# Designing a Minibinder against Ribosomal Protein bL12

A phenylalanine on a target helix makes a natural landmark for this site: a large, greasy, aromatic side chain that three binder residues touch at once. The target is bL12, a bacterial protein of the large ribosomal subunit, shown here as a sequence that may be only one of its domains. In the ribosome it forms part of the stalk that recruits translation factors.

Target sequence: MGDVAGVMNGVKGLSDEERSQVVLETIASGSVIWLSNLKKQFETKFGVTAAVAMAAGPAAAGPAAAAAPEAPTSFDVILEPSTPDKKIGVIKVVRTMTDLGLKEAKQLVDEAPKTLKTGLSKEDAEKVKKEIEAAGGVCKIKGS

Starting binder, 64 residues: SHNPFTEQAIENRIKVGRTLELAAMARELYRAEVRRTGDPMTRRARAFRAIHLLFMRAARQLAQ

Predicted complex (target, then binder):
Amino acid sequence: MGDVAGVMNGVKGLSDEERSQVVLETIASGSVIWLSNLKKQFETKFGVTAAVAMAAGPAAAGPAAAAAPEAPTSFDVILEPSTPDKKIGVIKVVRTMTDLGLKEAKQLVDEAPKTLKTGLSKEDAEKVKKEIEAAGGVCKIKGS
Amino acid sequence: SHNPFTEQAIENRIKVGRTLELAAMARELYRAEVRRTGDPMTRRARAFRAIHLLFMRAARQLAQ
């Protein structure tokens, strides 16, 4: 019924983001039956099954992106040694952000350099760093 | 007005599932290409990664 060639001519003049938006809108407007048929066509064209792909899982298979040259997406904050004058302030902030008891927080600060938090977004890692620095401490952000 | 909770919400949830299945298949094709070539930056590998990310974006928009 539709004119695929005419539609494809209209798409050719679009930027990459505009082409992506057309695909997103097509999925949003399409029926469940249409989308199920698209899935079957995809399985046939590429020799893959949805059941096997879902069973492989995103977390269990580990990202193939670990082999790819990509910027880190998670970050660790490493607490550096503090001067004696600043330790008490740093300990207070560490207790607040980690919910550690006083003894454990003091030990962490005394044993620096130590990993303070792991698996943070870049934004969260920078927030933690700013809080430590505001207390007079020093820390580093390391991509994990 | 009609009741969107019964028909449209059910359809939308089913479409989210189908779109996630498409995303998972694209991810597996990406992984298979990297395994085969040892190179995640081939044109085919990059295409499957882009398709995966697009289907994940579509699923997130549908789930809103």

The landmark is target Phe42. Around it lie Lys39, Phe46 and a string of small alanines, with Val32, Leu35 and Ile27 further along. The binder approached with two helices. Helix 1 supplied most of the contacts, among them Leu22, Met25 and Leu29 on Phe42; helix 2 added Phe48, Leu54, Phe55, Arg57 and Ala58.

Structures and outcomes alike were computed, never measured, so every statement about binding here is only as good as those predictions. Each candidate below was compared with the parent, the best design so far.

## 1. Glu28Asn

Binder Glu28, on helix 1, packed against target Ala53 and Ala56. The mutation replaced it with a shorter, uncharged but still polar side chain.

The candidate was predicted to bind far worse, and the parent stayed. Asn28 had no reliably placed contacts. The shorter side chain may have covered the alanines less well, though the model cannot confirm this.

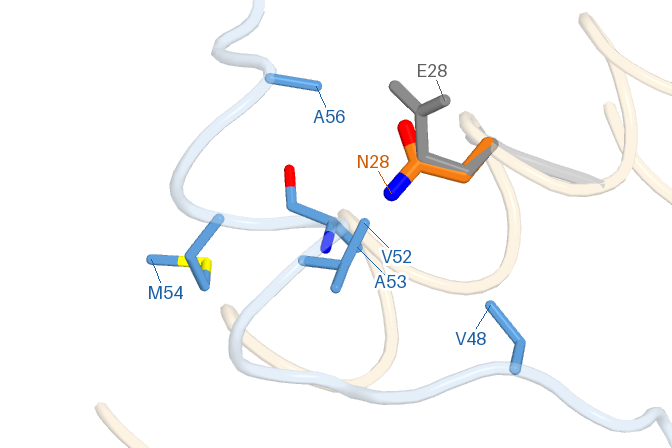
Glu28Asn laid onto the parent's pose, with the old side chain in gray, the new one in orange and target Val48, Val52, Ala53, Met54 and Ala56 in blue. Throughout, dashed lines are the polar contacts of just the one model drawn; the text follows the consensus of the predictions, so the two can differ.

## 2. Ala58Thr

Binder Ala58, on helix 2, rested against target Ile27. Threonine is bulkier and carries a hydroxyl group.

This candidate, too, was predicted to bind much worse than the unchanged parent. The model gave no trustworthy placement for Thr58. Extra bulk and polarity beside an isoleucine are a plausible cause.

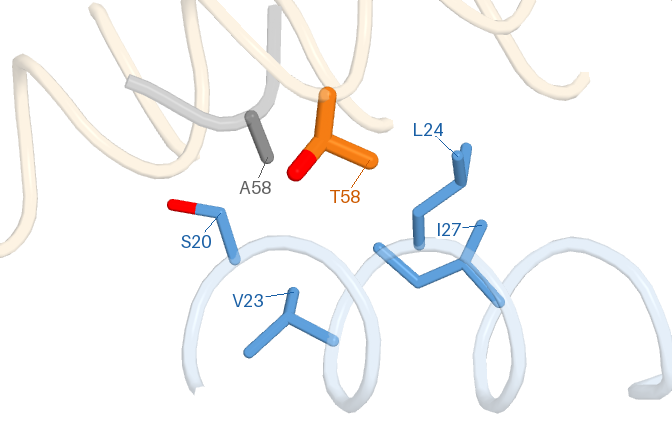
Ala58Thr with target Ser20, Val23, Leu24 and Ile27.

## 3. Arg27Ser

Binder Arg27, on helix 1, packed on target Pro58, in a loop. Serine is small and uncharged.

The candidate was predicted to bind worse, so the parent was kept. Ser27 could not be placed with confidence. Loss of the long, positively charged side chain may have mattered.

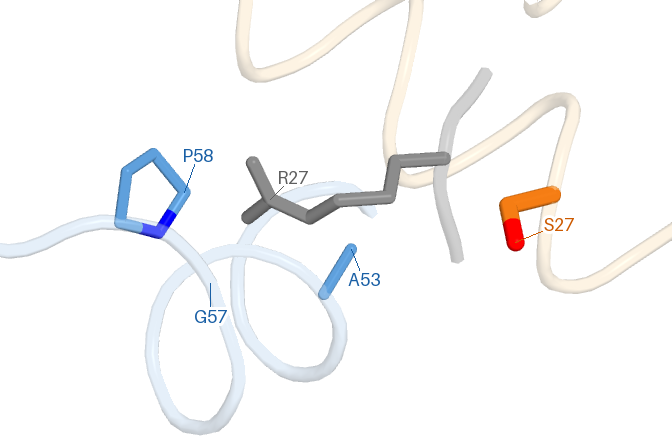
Arg27Ser with target Ala53, Gly57 and Pro58.

## 4. Lys15Arg

On helix 1, the side chain of binder Lys15 hydrogen-bonded to the backbone of target Ile27, Ala28 and Gly30, and also packed on Val32 and Leu35. Arginine keeps the positive charge.

The mutation was predicted to make binding worse; the parent remained in place. Arg15 kept its packing and the bonds to Ala28 and Gly30 but lost the one to Ile27. Elsewhere, binder Leu22 gained target Leu38, while Arg31 lost its bond to the backbone of Gly57. The lost hydrogen bonds may account for the decline.

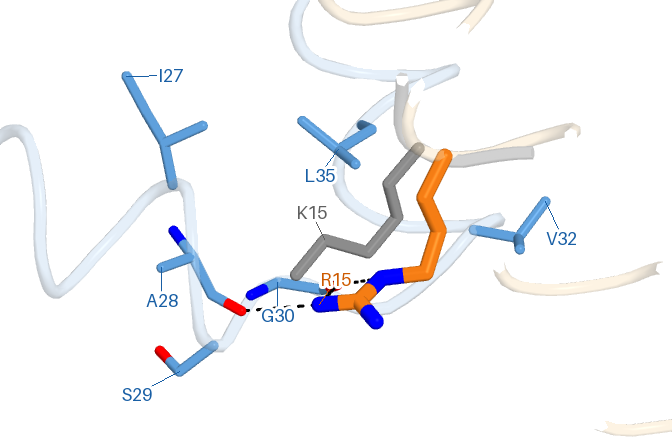
Lys15Arg with target Ile27, Ala28, Ser29, Gly30, Val32 and Leu35.

## 5. Glu21Arg

Binder Glu21, on helix 1, formed a salt bridge with target Lys39 and packed on Lys39, Ala50 and Met54. Arginine reverses its charge.

Binding was predicted to be worse, and the parent carried on. The binder settled in a different pose, in which Arg21 made only slight contact with target Ser20. A likely reason is that a positive charge cannot replace the attraction between Glu21 and Lys39.

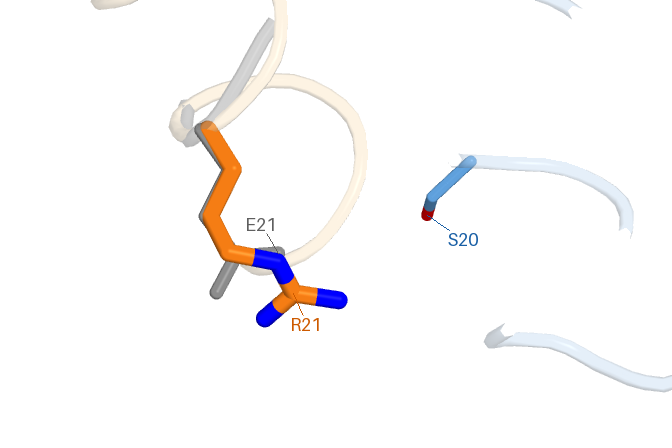
Glu21Arg, with the old binder laid onto the new pose and target Ser20 drawn.

## 6. Lys15Leu

This mutation returned to binder Lys15, with its three hydrogen bonds to target backbone and its packing on Val32 and Leu35. Leucine can pack, but its side chain cannot hydrogen-bond.

The candidate was predicted to bind far worse, leaving the parent as it was. No dependable contacts could be read for Leu15. The missing hydrogen bonds offer a reasonable explanation.

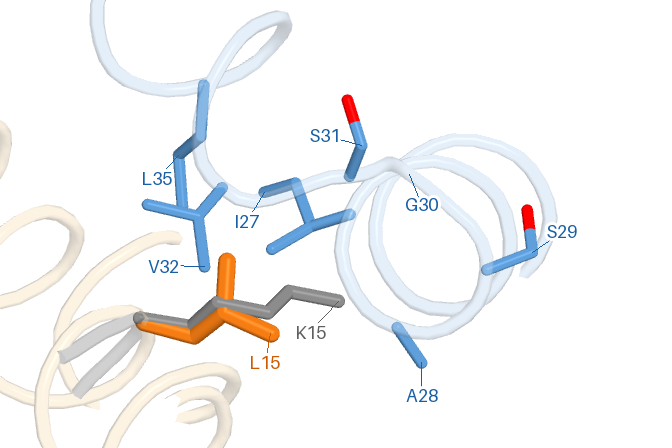
Lys15Leu laid onto the parent's pose, with target Ile27, Ala28, Ser29, Gly30, Ser31, Val32 and Leu35.

## 7. Arg18Ile

Binder Arg18, on helix 1, packed on target Leu35 and Ser36 and hydrogen-bonded to Ser36. It also lay close to Lys39, which has the same charge. Isoleucine is uncharged and hydrophobic.

This candidate was predicted to bind better and became the new parent. Ile18 kept the packing on Leu35 and Ser36 and added Lys39, at the cost of the hydrogen bond. Relief of the repulsion between like charges probably helped.

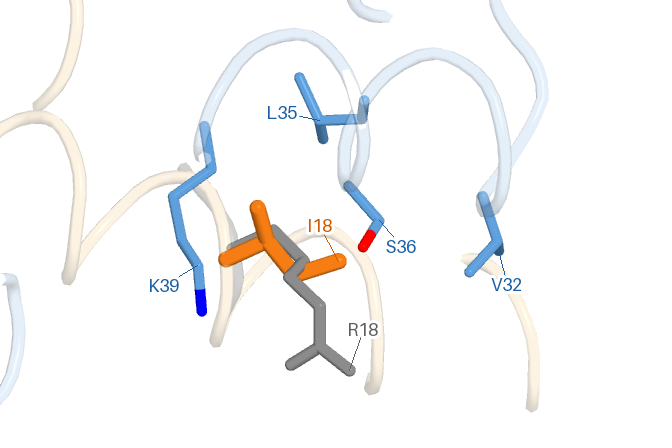
Arg18Ile, with the old binder laid onto the new pose and target Val32, Leu35, Ser36 and Lys39 drawn.

## 8. Leu29Ile

In the parent, now carrying Ile18, helix 1 residue Leu29 packed on target Phe42, Phe46 and Val48. Isoleucine has the same number of carbons, branched closer to the backbone.

The mutation was predicted to improve binding, so it was carried forward with Ile18. Ile29 touched the same three residues, and the contacts do not explain the gain.

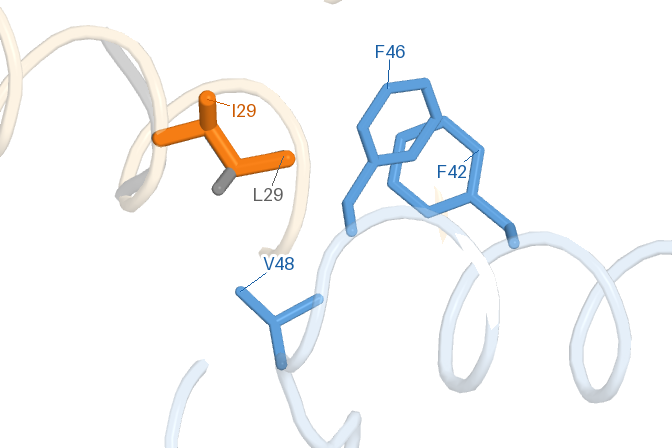
Leu29Ile, with the old binder laid onto the new pose and target Phe42, Phe46 and Val48 drawn.

## 9. Phe48Thr

Binder Phe48, on helix 2, packed on target Phe46, aromatic against aromatic. Threonine is smaller and partly polar.

The candidate was predicted to bind much worse; the parent held. Thr48 had no steady contact, and the pose shifted. Binder Leu54 and Arg57 lost their packing on Leu24, while Ala58 moved from Ile27 to Leu24. Losing a large aromatic group opposite Phe46 may be the cause.

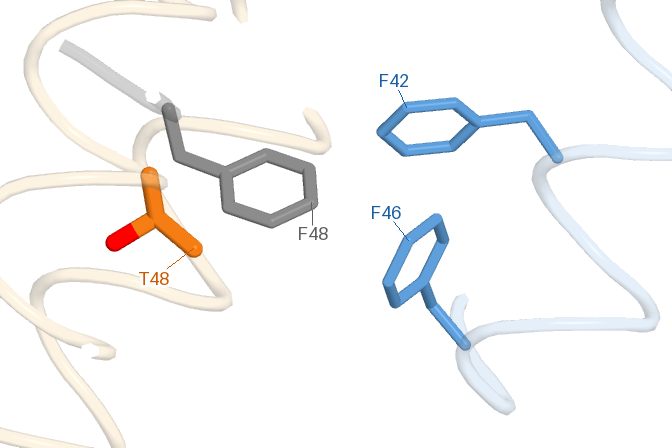
Phe48Thr with target Phe42 and Phe46.

## 10. Phe48Leu

The same binder position, again starting from Phe48 on target Phe46, now received leucine: still hydrophobic, but not aromatic.

Binding was again predicted to be far worse, and the parent was retained. Leu48 had no lasting target contact in a shifted pose. Binder Leu62 gained Ala28, but Ala58 lost Ile27. Hydrophobicity alone seems not to have been enough here.

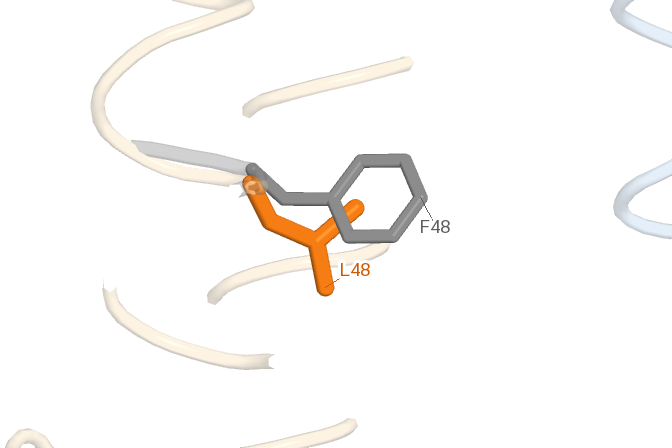
Phe48Leu, with the old binder laid onto the new pose and no target residue close enough to be drawn.

## 11. Arg27Tyr

In this parent, binder Arg27 made only light contact with target Ala53, Gly57, Pro58 and Glu70. Tyrosine is large and aromatic but uncharged.

The candidate was predicted to bind much worse and was not adopted. Tyr27 held no stable contact, and binder Glu28 lost Ala56. As with serine, loss of the positive charge may have contributed, although Arg27's contacts were too slight to settle the matter.

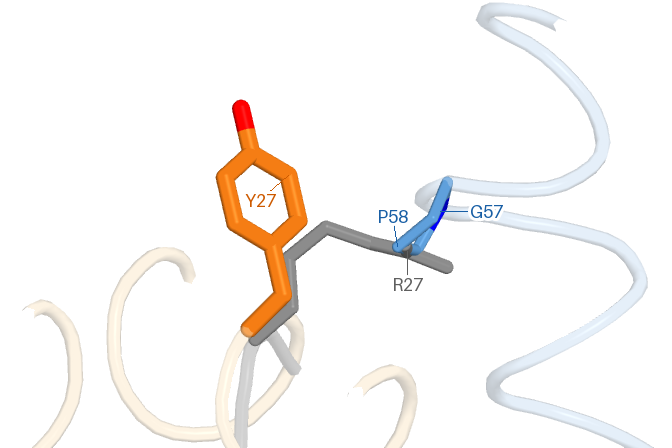
Arg27Tyr, with the old binder laid onto the new pose and target Gly57 and Pro58 drawn.

## 12. Arg49Pro

Binder Arg49, on helix 2, packed on target Ala71. Proline is a poor fit inside most helices.

The prediction was worse binding, and the parent stayed. Pro49 kept no steady contact and the pose shifted: binder Glu28 exchanged Ala56 for Val48, while Phe55 gained Phe42. Disturbance of helix 2 by proline is the likeliest reason.

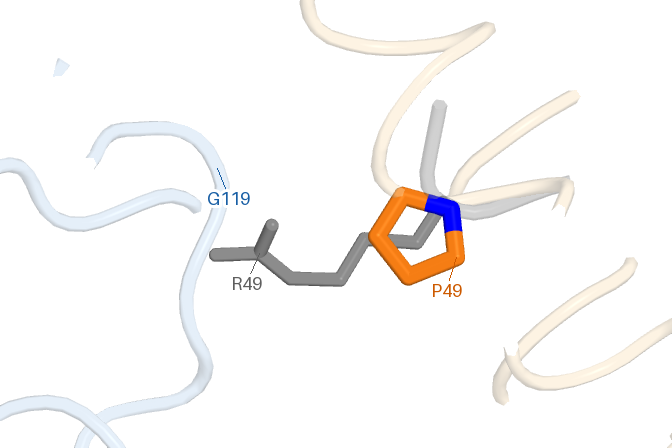
Arg49Pro, with the old binder laid onto the new pose and target Gly119 drawn.

## 13. Arg27Asn

Binder Arg27, still only brushing Ala53, Gly57, Pro58 and Glu70 of the target, was replaced by asparagine, which is shorter, polar and uncharged.

The candidate was predicted to bind worse, so the parent did not change. Asn27 had no steady contact, the pose shifted, and binder Glu28 lost Ala56. The missing positive charge again fits the result without proving it.

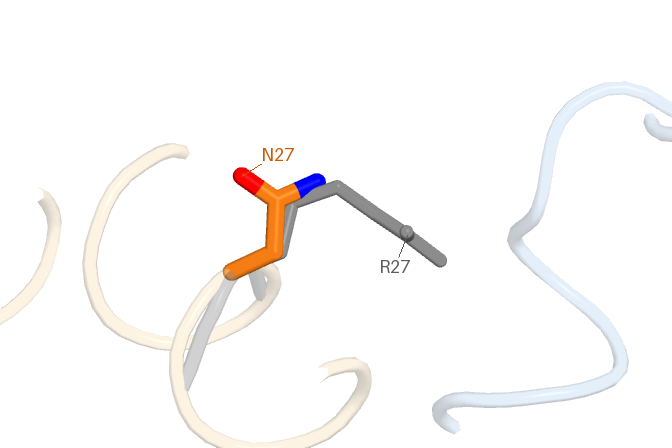
Arg27Asn, with the old binder laid onto the new pose and no target residue close enough to be drawn.

## 14. Phe48Trp

Binder Phe48, packed on target Phe46, was exchanged for the larger aromatic tryptophan.

Binding was predicted to be about the same, and the parent was kept. Trp48 touched both Phe46 and Phe42 in a shifted pose, and binder Phe55 also gained Phe42. Retained aromatic character may explain why this change was tolerated.

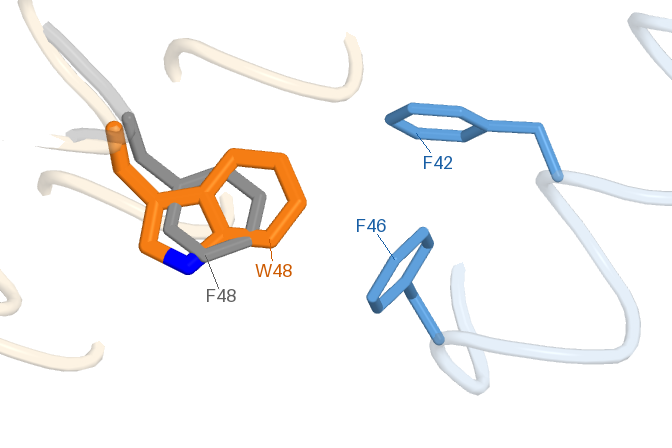
Phe48Trp, with the old binder laid onto the new pose and target Phe42 and Phe46 drawn.

## 15. Ala26Val

Binder Ala26, on helix 1, just grazed target Phe42. Valine is bulkier and more hydrophobic.

The candidate was predicted to bind far worse; the parent remained. Val26 did pack on Phe42, but the pose shifted, binder Met25 and Ile29 lost that same residue, and the salt bridge from Arg57 to target Glu17 disappeared. The added bulk probably displaced better-placed neighbors.

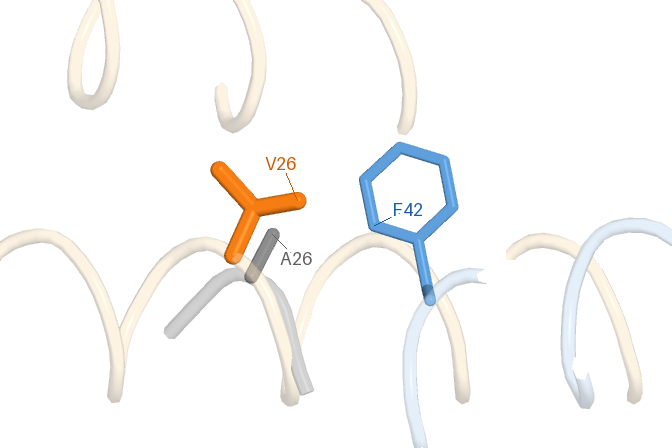
Ala26Val with target Phe42.

## 16. Lys15His

Binder Lys15, with its backbone hydrogen bonds to target Ile27, Ala28 and Gly30, was replaced by histidine, a shorter side chain with a ring.

This was predicted to bind much worse than the parent, which stayed. His15 kept only the bond to Ile27 and packed on Ala28 and Leu35, losing Val32. Fewer hydrogen bonds are again a likely reason.

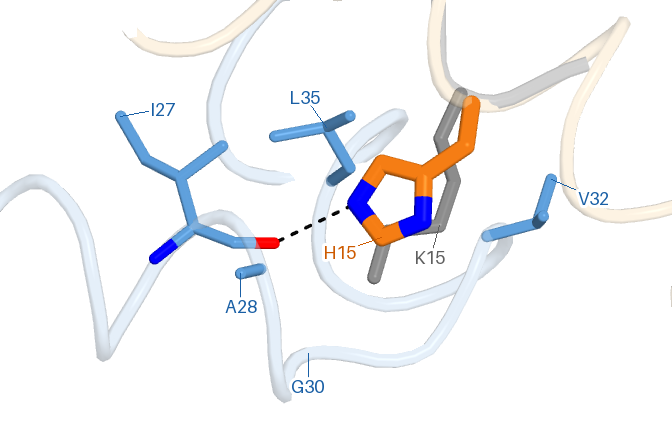
Lys15His, with the old binder laid onto the new pose and target Ile27, Ala28, Gly30, Val32 and Leu35 drawn.

## 17. Glu11Asp

Binder Glu11, on helix 1, packed on target Val32. Aspartate keeps the negative charge on a shorter side chain.

The candidate was predicted to bind worse, and the parent was left unchanged. Asp11 still packed on Val32. Binder Arg31 gained Glu104, and the backbone of Arg35 hydrogen-bonded to Gln107, but Ala58 lost Ile27. These contacts do not clearly explain the decline.

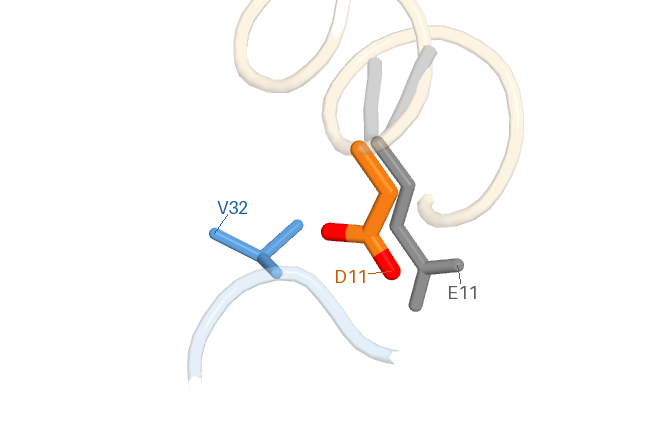
Glu11Asp, with the old binder laid onto the new pose and target Val32 drawn.

## The final design

The best design combined Arg18Ile and Leu29Ile, and was predicted to bind far better than the start.

Final sequence: SHNPFTEQAIENRIKVGITLELAAMAREIYRAEVRRTGDPMTRRARAFRAIHLLFMRAARQLAQ

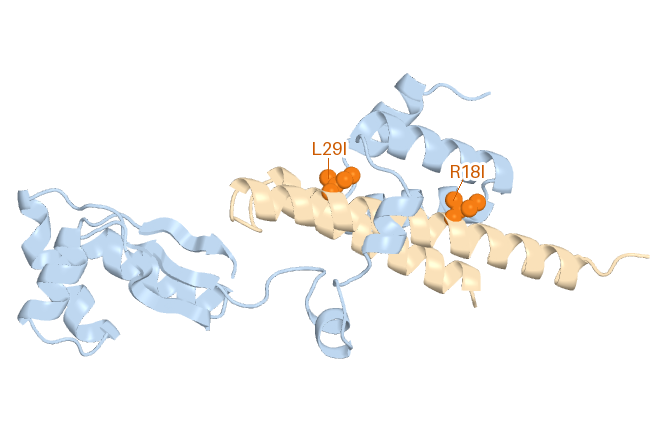
The whole final complex, with the target in pale blue, the binder in pale orange and the side chains that differ from the start as orange spheres.

## What this target wants from a binder

The predictions favor a helix 1 that mixes hydrophobic packing with a few well-placed charges. At position 18, a hydrophobic side chain suits Leu35 and the neighborhood of Lys39 better than a positive charge. Position 29 favors isoleucine over leucine against Phe42, Phe46 and Val48, for reasons the contacts leave open. Leu22 and Met25 also cover Phe42, but were never varied.

Position 15 needs lysine: arginine, histidine and leucine all fared worse, in keeping with the value of its hydrogen bonds to target backbone. Position 21 favors glutamate, which pairs with Lys39; arginine there should be avoided. Glutamate was also preferred at 11 and 28, though less explicably. Arginine did best at 27, despite its light contacts.

On helix 2, position 48 calls for an aromatic side chain facing Phe46, either phenylalanine or tryptophan, and not threonine or leucine. Small alanines are favored at 26 and 58, where the bulkier residues tried did poorly. Proline at 49 is best avoided.